Sequence variants of an antibody Fv against a PE domain-containing protein

A tryptophan on one helix of the target, a PE domain-containing protein, is the landmark of the site engaged by this antibody Fv. All structures and binding effects described here are computed predictions, and none is an experimental finding.

Target sequence: MSQPMEDRTMTANQARTEFVATCNEIIEIELVLGFLDQAITNSLNTAEPVVALSNDKVAMHASNAFWQLLDLYREASNRCLDLYAARDYAHAVIVSASAGQSSTDTYVSNPTERITQ

Starting binder: VH: QVQLQQSGPRLVRPSQTLSLTCAISGDSVSTSGIAWSWIRQSPSRGLEWLGRTFYFGRWLNDYAVSVKSRITVNPDTSRNQFTLQLNSVTPEDTALYYCARGPGSLLGFLFGSFDYWGQGTLVTVSS VL: QSALTQPASVSGSPGQSITISCTGTSSGVRDLTYVNWYQQHPDKAPKVLLYEDNKRPSGVSSRFSGSKSGNTASLTISGLQAEDQADYHCSSSRLIIIQVFGGGTKLTVL

This is the structural model for those sequences.
Amino acid sequence: MSQPMEDRTMTANQARTEFVATCNEIIEIELVLGFLDQAITNSLNTAEPVVALSNDKVAMHASNAFWQLLDLYREASNRCLDLYAARDYAHAVIVSASAGQSSTDTYVSNPTERITQ
Amino acid sequence: QVQLQQSGPRLVRPSQTLSLTCAISGDSVSTSGIAWSWIRQSPSRGLEWLGRTFYFGRWLNDYAVSVKSRITVNPDTSRNQFTLQLNSVTPEDTALYYCARGPGSLLGFLFGSFDYWGQGTLVTVSS
Amino acid sequence: QSALTQPASVSGSPGQSITISCTGTSSGVRDLTYVNWYQQHPDKAPKVLLYEDNKRPSGVSSRFSGSKSGNTASLTISGLQAEDQADYHCSSSRLIIIQVFGGGTKLTVL
Repeated sequence: MSQPMEDRTMTANQARTEFVATCNEIIEIELVLGFLDQAITNSLNTAEPVVALSNDKVAMHASNAFWQLLDLYREASNRCLDLYAARDYAHAVIVSASAGQSSTDTYVSNPTERITQ
Repeated sequence: QVQLQQSGPRLVRPSQTLSLTCAISGDSVSTSGIAWSWIRQSPSRGLEWLGRTFYFGRWLNDYAVSVKSRITVNPDTSRNQFTLQLNSVTPEDTALYYCARGPGSLLGFLFGSFDYWGQGTLVTVSS
Repeated sequence: QSALTQPASVSGSPGQSITISCTGTSSGVRDLTYVNWYQQHPDKAPKVLLYEDNKRPSGVSSRFSGSKSGNTASLTISGLQAEDQADYHCSSSRLIIIQVFGGGTKLTVL
């Protein structure tokens, strides 16, 4: 079933689907961020001596390897922030629908946590 | 010693652009890895980081999600200053605006604190 | 609304120790990386007290200390003094891009 064109509201079922999808993508992108964070840290440890030698050479050297890592990290971070917002919105829709039904909603653990107590 | 001096109008009408300038002395806006931020404060929202500009091999910008569609922060290396432009303002943009240096850690984007602040500019958005 | 939660107010008597908490509003530790603390007296800009969880800038009294456990950071002020009466703010970053502040805590010295 196709979604409405850029609907500003979502149904509870759409919100559950979006919540699971965004949680799964968040797991993957956080792993990528972890690898990039380590690579950037390692690159900083080797760049300090070059900074002491020349500002122009530091800028060029950093642009080759360090810039690529930084660009990837910043791109992944921005996407992750968007996914957090989407997850939080979908979760709020799910909660609102549950409160309107006045039922005790016993979710089978949050997909992101995968922890059941 | 690093000092930040703010300037700009204190009254802006709704739908117009809020523009503020922060002049830097004792440091350079282009110092590698040092970020230059705009932060605002209101009774209802507390402190709210809006965005930053910094140089590291190239100029980079980061903006808070809440204002990303309306904000621009630009360096001016010839005058050693940086500016805030916030488009399409509403009364909810009324606040005390600060410029600040930071985060003051390596690369400006990893860690750090806002270690030097401007004097603050109270901007009112009203008809 | 604030991404970091602080108590709205705390109070203490001179000589006591008090603690101000700062908790991330998302589950998971990634939202509360390094935490910074600021003191703000009325009509003044904030001044950094602590950075990178527990480091003190030159000139800040050792009465101010910080810690972090899980998704909660804490500022402790020992030997409370009248001049400590101020607003206290925590800040952190989200994914090294977004800088976020807590809602602020008003400390009253009784």

Binder residues carry H: or L: for the heavy or light chain, and target residues have no prefix. Numbering is sequential along each chain. Initially, H:F56 and H:R58 of CDR-H2 lie against the tryptophan, W67, while CDR-H3 reaches L44 and L70 and CDR-L3 follows the helix from Y73 to L81. Each variant is compared with the parent sequence, the best design up to that point.

(1) With L:I98V, the modelled complex seems more tightly bound. This CDR-L3 residue keeps its contact with L81 despite losing a carbon. The binder shifts, bringing H:V65 to L81, H:F111 to S54 and L:T33 to V51, while H:L107 leaves L44. The smaller side chain may allow a better seating. The change is carried forward.

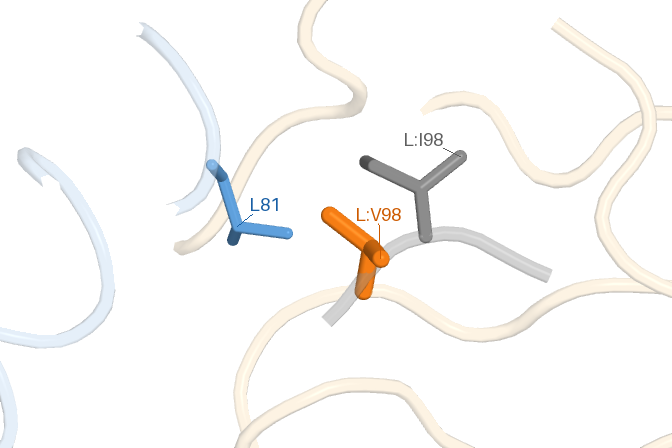
L:I98V beside L81, with the old side chain in gray, the new in orange and target residues in blue. In every panel, a dashed line is a polar contact in that particular model; the text goes by what most predictions agree on, which may be fewer bonds.

(2) Where L:V29F+L:L95G is made, predicted affinity falls steeply. In a shifted pose, L:F29 of CDR-L1 gains backbone hydrogen bonds to E30 and Y84 and meets L33 and C80. Glycine, however, gives up the hold of L:L95 on S77, C80 and L81, including a backbone hydrogen bond. That loss probably outweighs the gains, though the changes are not separated.

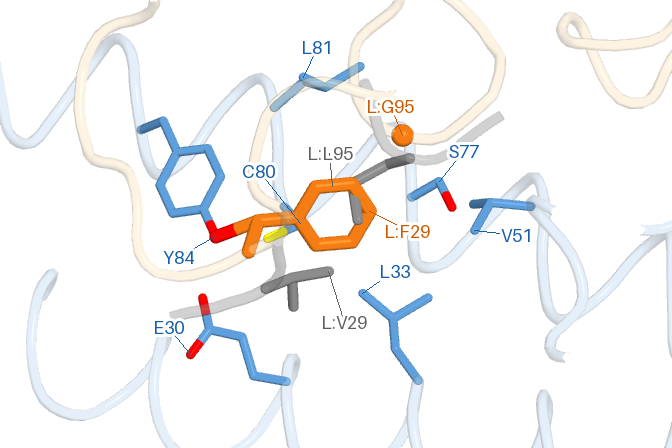
L:V29F+L:L95G with E30, L33, S77, C80, L81 and Y84.

(3) For H:R52Y+H:L60Q+L:V98M, the computed verdict is an equivalent binder. Tyrosine removes a positive charge near R74 but finds no steady partner, H:Q60 reaches W67, and L:M98 loses L81. Relieved repulsion may offset lost packing, although the binder adopts a different pose. The parent sequence stays.

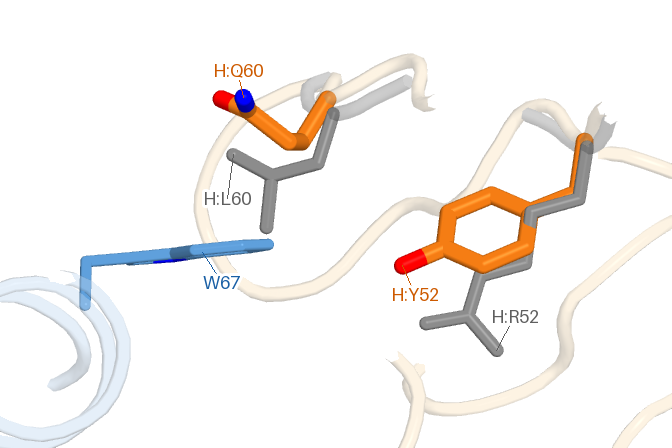
H:R52Y+H:L60Q with W67, the old binder superposed on the new pose.

(4) With H:S105N+H:L107I+L:I97L, the modelled complex seems more loosely bound. The changed sites explain little: H:N105 still hydrogen-bonds to N55, H:I107 still grazes V58, and L:L97 keeps R74, S77, N78 and L81. The cost may lie in a shift that separates H:F111 from L53 and S54, and L:Y34 from A52.

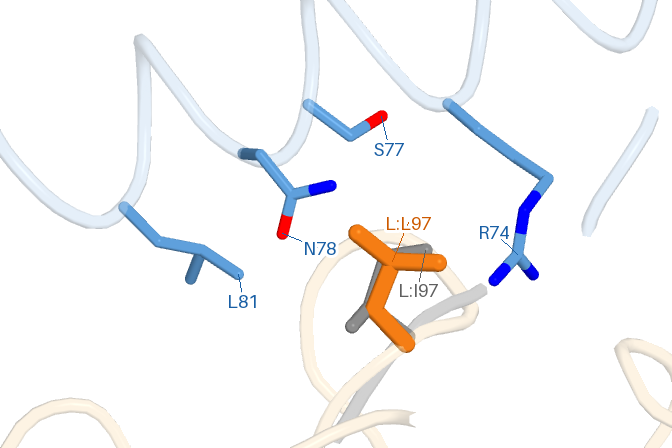
L:I97L among R74, S77, N78 and L81.

(5) Where H:L106V+L:I97Y is made, expected affinity drops sharply. The binder cannot be placed reliably, so its new contacts are unknown. In the parent sequence, H:L106 only brushes N55, whereas L:I97 sits against the helix from R74 to L81, where an aromatic ring may be too bulky.

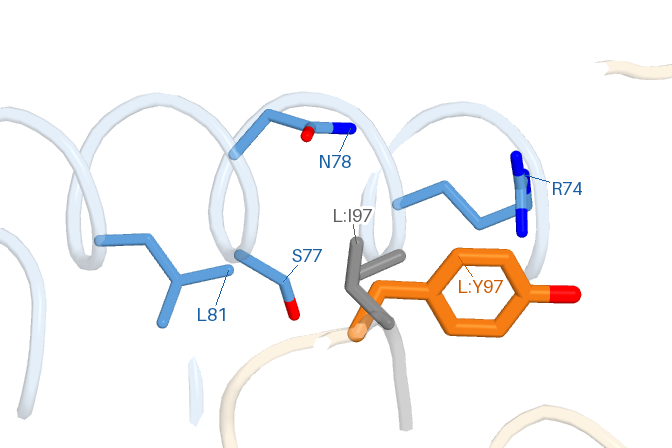
L:I97Y with R74, S77, N78 and L81, the variant superposed on the earlier pose.

(6) For L:Y34I+L:I96K, the prediction is an improved binder. L:96 trades nonpolar contact with V50, V51 and Y73 for a salt bridge to D37, while L:34 releases A52. The pose adjusts: H:S32 hydrogen-bonds to D56 and H:F56 gains N55 and F66, as H:F111 and L:T33 lose contacts. Pairing with the acidic D37 plausibly contributes. Both changes are kept.

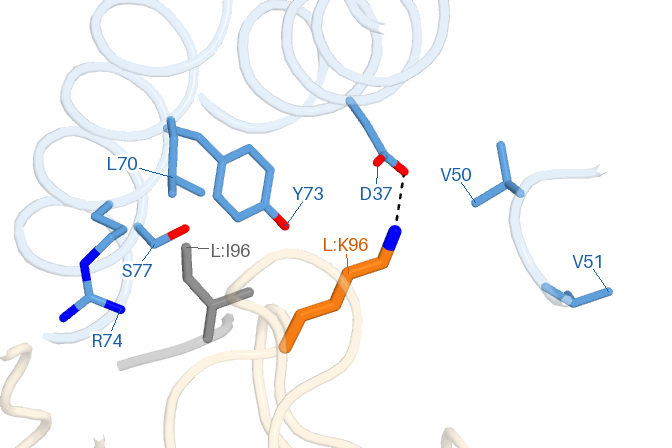
L:I96K with D37, V50, V51 and Y73.

(7) With H:F56I+L:S26Y, the complex is predicted to be looser. H:F56 spans N55, V58, F66, W67 and L70, of which isoleucine retains only W67, and L:I97 also loses S77. L:Y26 adds peripheral contacts with F19, R87, S109 and P111, apparently too little to replace a ring in that largely hydrophobic patch.

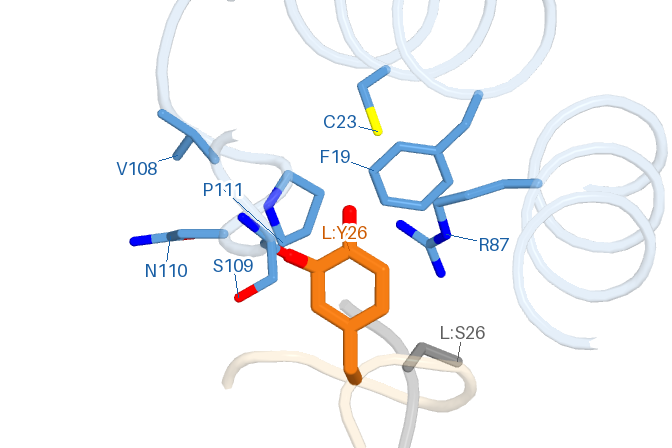
L:S26Y with F19, R87, S109 and P111.

(8) Where H:F56Y alone is made, computed affinity slips. Tyrosine keeps N55 and W67 but loses V58, F66 and L70. H:R58 also leaves W67, and H:L107 loses its backbone hydrogen bond to N55. The added hydroxyl is probably costly to bury among nonpolar side chains.

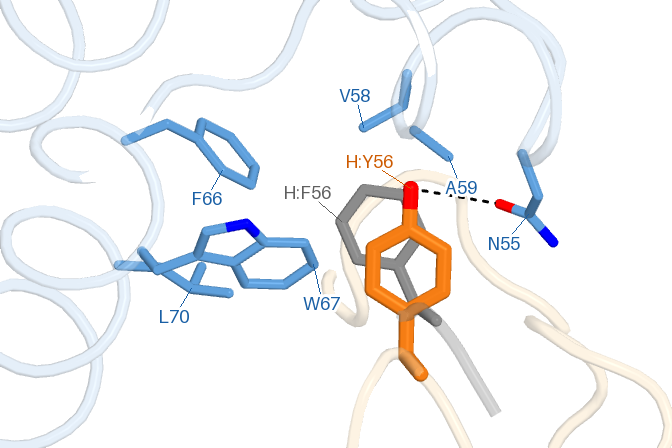
H:F56Y among N55, V58, F66, W67 and L70.

(9) For L:K96L+L:V98I, the computed verdict is a severely impaired binder. No dependable pose emerges. Leucine cannot form the salt bridge to D37, and isoleucine restores the residue disfavored beside L81 in variant 1, so both changes may contribute.

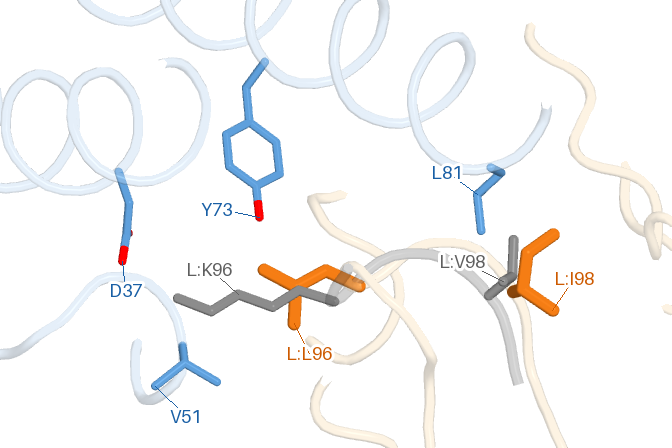
L:K96L+L:V98I with D37, V51, Y73 and L81.

(10) With H:F109Y+L:S26N, the modelled complex seems less tightly held. H:109 in CDR-H3 moves from L70 and Y73 to V51, perhaps because a hydroxyl suits its former surroundings poorly. L:N26 gains a backbone hydrogen bond to R87. Other contacts rearrange, with H:L107 exchanging V50 for F66 and H:R58 losing W67.

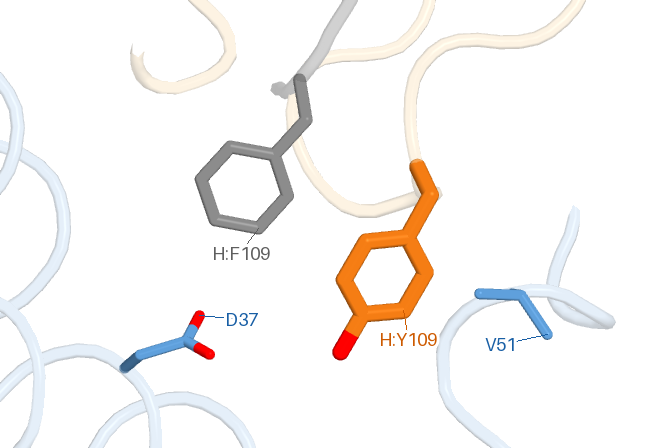
H:F109Y with D37 and V51, the old binder superposed on the new pose.

(11) Where H:G57M+L:S27I is made, predicted affinity declines. Both larger residues add contacts, H:M57 with A59 and W67, and L:I27 with F19, R87 and H91. Yet H:F56 loses L70, H:R58 loses W67, and the hydrogen bond from H:S32 to D56 breaks, suggesting that methionine displaces its neighbors.

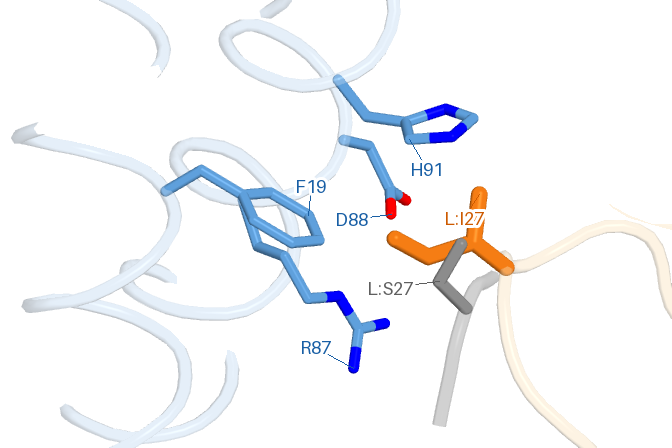
L:S27I with F19, R87, D88 and H91.

(12) For H:S105G, the prediction is an impaired binder. The backbone hydrogen bond to N55 disappears, and nearby H:L107 lifts away from V50 and V58. Serine may support a CDR-H3 conformation that the more flexible glycine does not maintain.

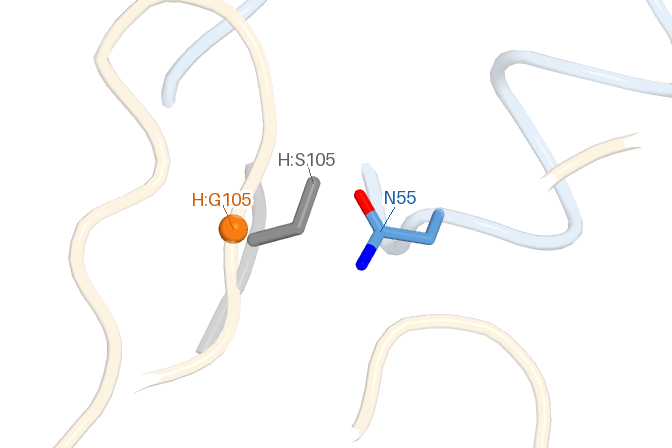
H:S105G beside N55.

(13) With H:L60V+H:L106F+L:V29S, the modelled complex seems about as tightly bound. H:F106 reaches V50 and V51, where leucine only skimmed L53 and N55, but the shorter H:V60 largely withdraws from R74. L:S29 makes only glancing contacts. Gain and loss may cancel, and the parent sequence is unchanged.

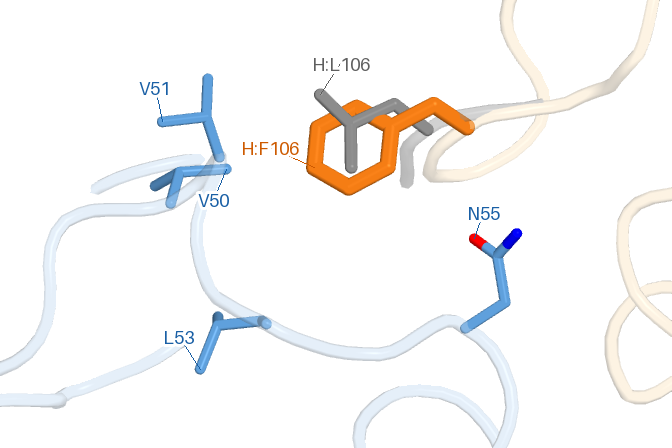
H:L106F with V50, V51, L53 and N55.

(14) Where H:L60H+L:R94F+L:K96I is made, expected affinity falls far. H:H60 scarcely reaches R74, L:F94 loses L81, and L:I96 rests on Y73 and R74 instead of pairing with D37. The binder shifts, drawing H:S32 from D56 and H:F56 from N55 and F66. As in variant 9, the missing salt bridge is a likely but unisolated cause.

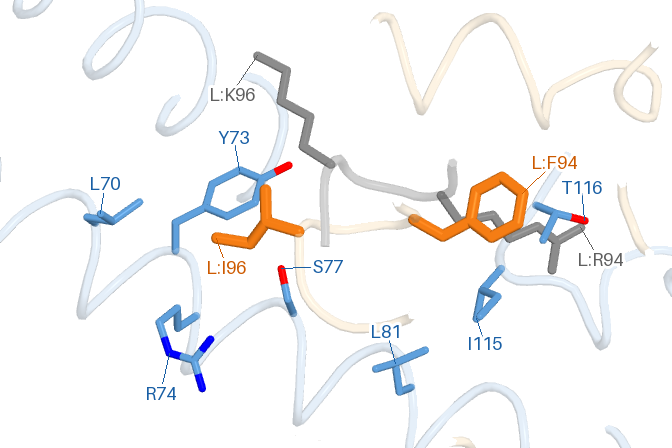
L:R94F+L:K96I with Y73, R74, S77 and L81.

(15) For H:F109L+L:V29T+L:I97T, the computed verdict is an improved binder. H:L109 keeps L70 and Y73 with less bulk, L:T97 gives up L81 but hydrogen-bonds to S77, and L:29 still has no steady contact. Backbone hydrogen bonds form from H:G108 to R74 and L:L95 to S77, and H:L107 gains F66. Smaller side chains may let both loops settle against the helix. All three changes are carried forward.

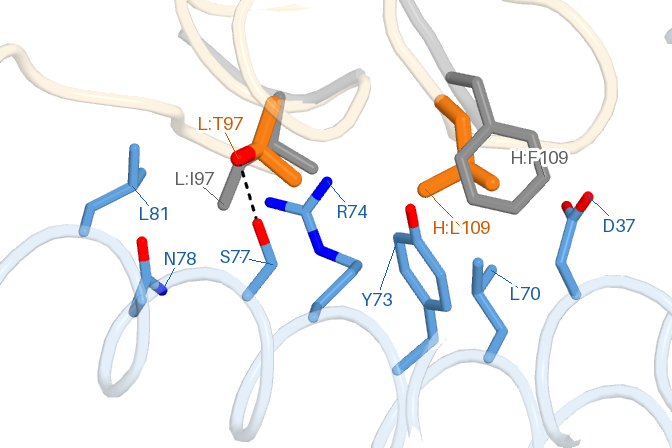
H:F109L+L:I97T with L70, Y73, R74, S77 and L81.

(16) With H:S105T+L:T97Q, the complex is predicted to be far looser. Its pose is too uncertain to assign contacts. Both original residues make hydrogen bonds, to N55 and S77 respectively. Glutamine may be too long for the S77 site, and branching at H:105 may distort the loop.

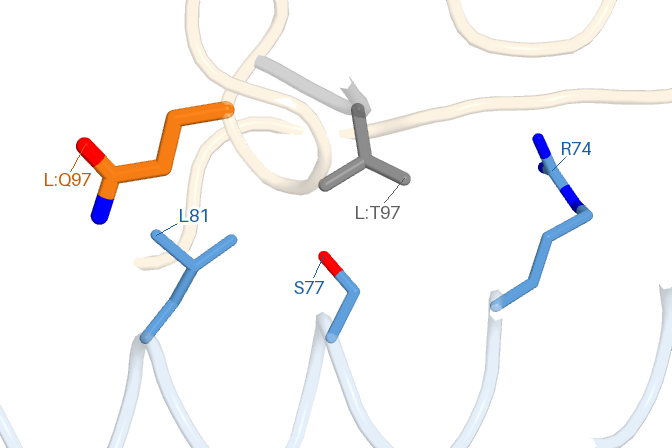
L:T97Q with R74, S77 and L81, the variant superposed on the earlier pose.

(17) Where H:G57A+H:L106F is made, computed affinity decreases. H:A57 meets W67, but H:F106 touches only V50, whereas leucine now covers V51 too. H:L107 loses L44, H:G108 loses its bond to R74, and L:R94 approaches the similarly charged R87. Because variant 13 tolerates H:L106F, alanine may be responsible, although the backgrounds differ.

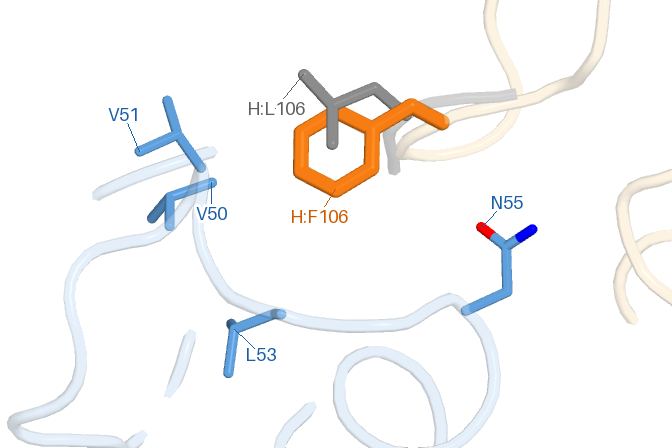
H:L106F with V50, V51, L53 and N55.

Variant 15 is the best overall, with a confidently modelled interface and far better predicted binding than the start. It carries H:F109L+L:V29T+L:Y34I+L:I96K+L:I97T+L:I98V.

Final binder: VH: QVQLQQSGPRLVRPSQTLSLTCAISGDSVSTSGIAWSWIRQSPSRGLEWLGRTFYFGRWLNDYAVSVKSRITVNPDTSRNQFTLQLNSVTPEDTALYYCARGPGSLLGLLFGSFDYWGQGTLVTVSS VL: QSALTQPASVSGSPGQSITISCTGTSSGTRDLTIVNWYQQHPDKAPKVLLYEDNKRPSGVSSRFSGSKSGNTASLTISGLQAEDQADYHCSSSRLKTVQVFGGGTKLTVL

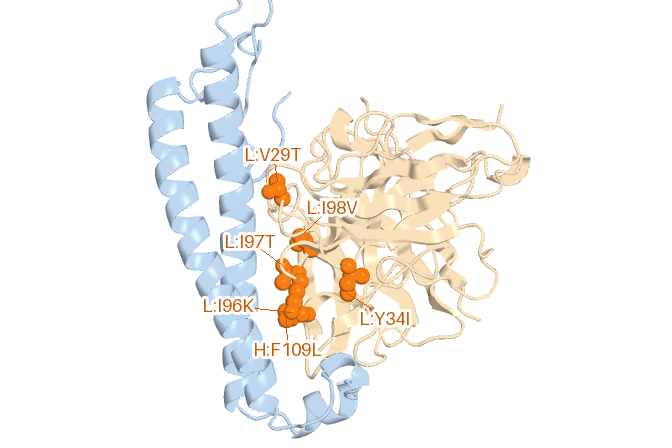
The final complex, with the target in pale blue, the binder in pale orange and side chains that differ from the start as orange spheres.

Against this target, the predictions favor compact hydrophobic packing with well-placed polar partners. In CDR-L3, that means leucine at L:95 against C80, L81 and Y84, lysine at L:96 for D37, a small hydroxyl-bearing residue at L:97 for S77, and valine at L:98 for L81. In the heavy chain, they favor phenylalanine at H:56 beside F66 and W67, glycine at H:57, serine at H:105 by N55, and leucines at H:106, H:107 and H:109 over the nonpolar surface that includes V50, F66 and L70. Salt bridges from H:R58, H:D62 and H:K68 to D71, R74 and D82 complete the interface but are not varied.

Only the preferences at H:56, H:105 and L:98 rest on single changes. With that limit, the predictions disfavor tyrosine at H:56 or H:109, longer side chains at L:97, loss of the charge at L:96, and peripheral CDR-L1 contacts gained at the expense of central packing.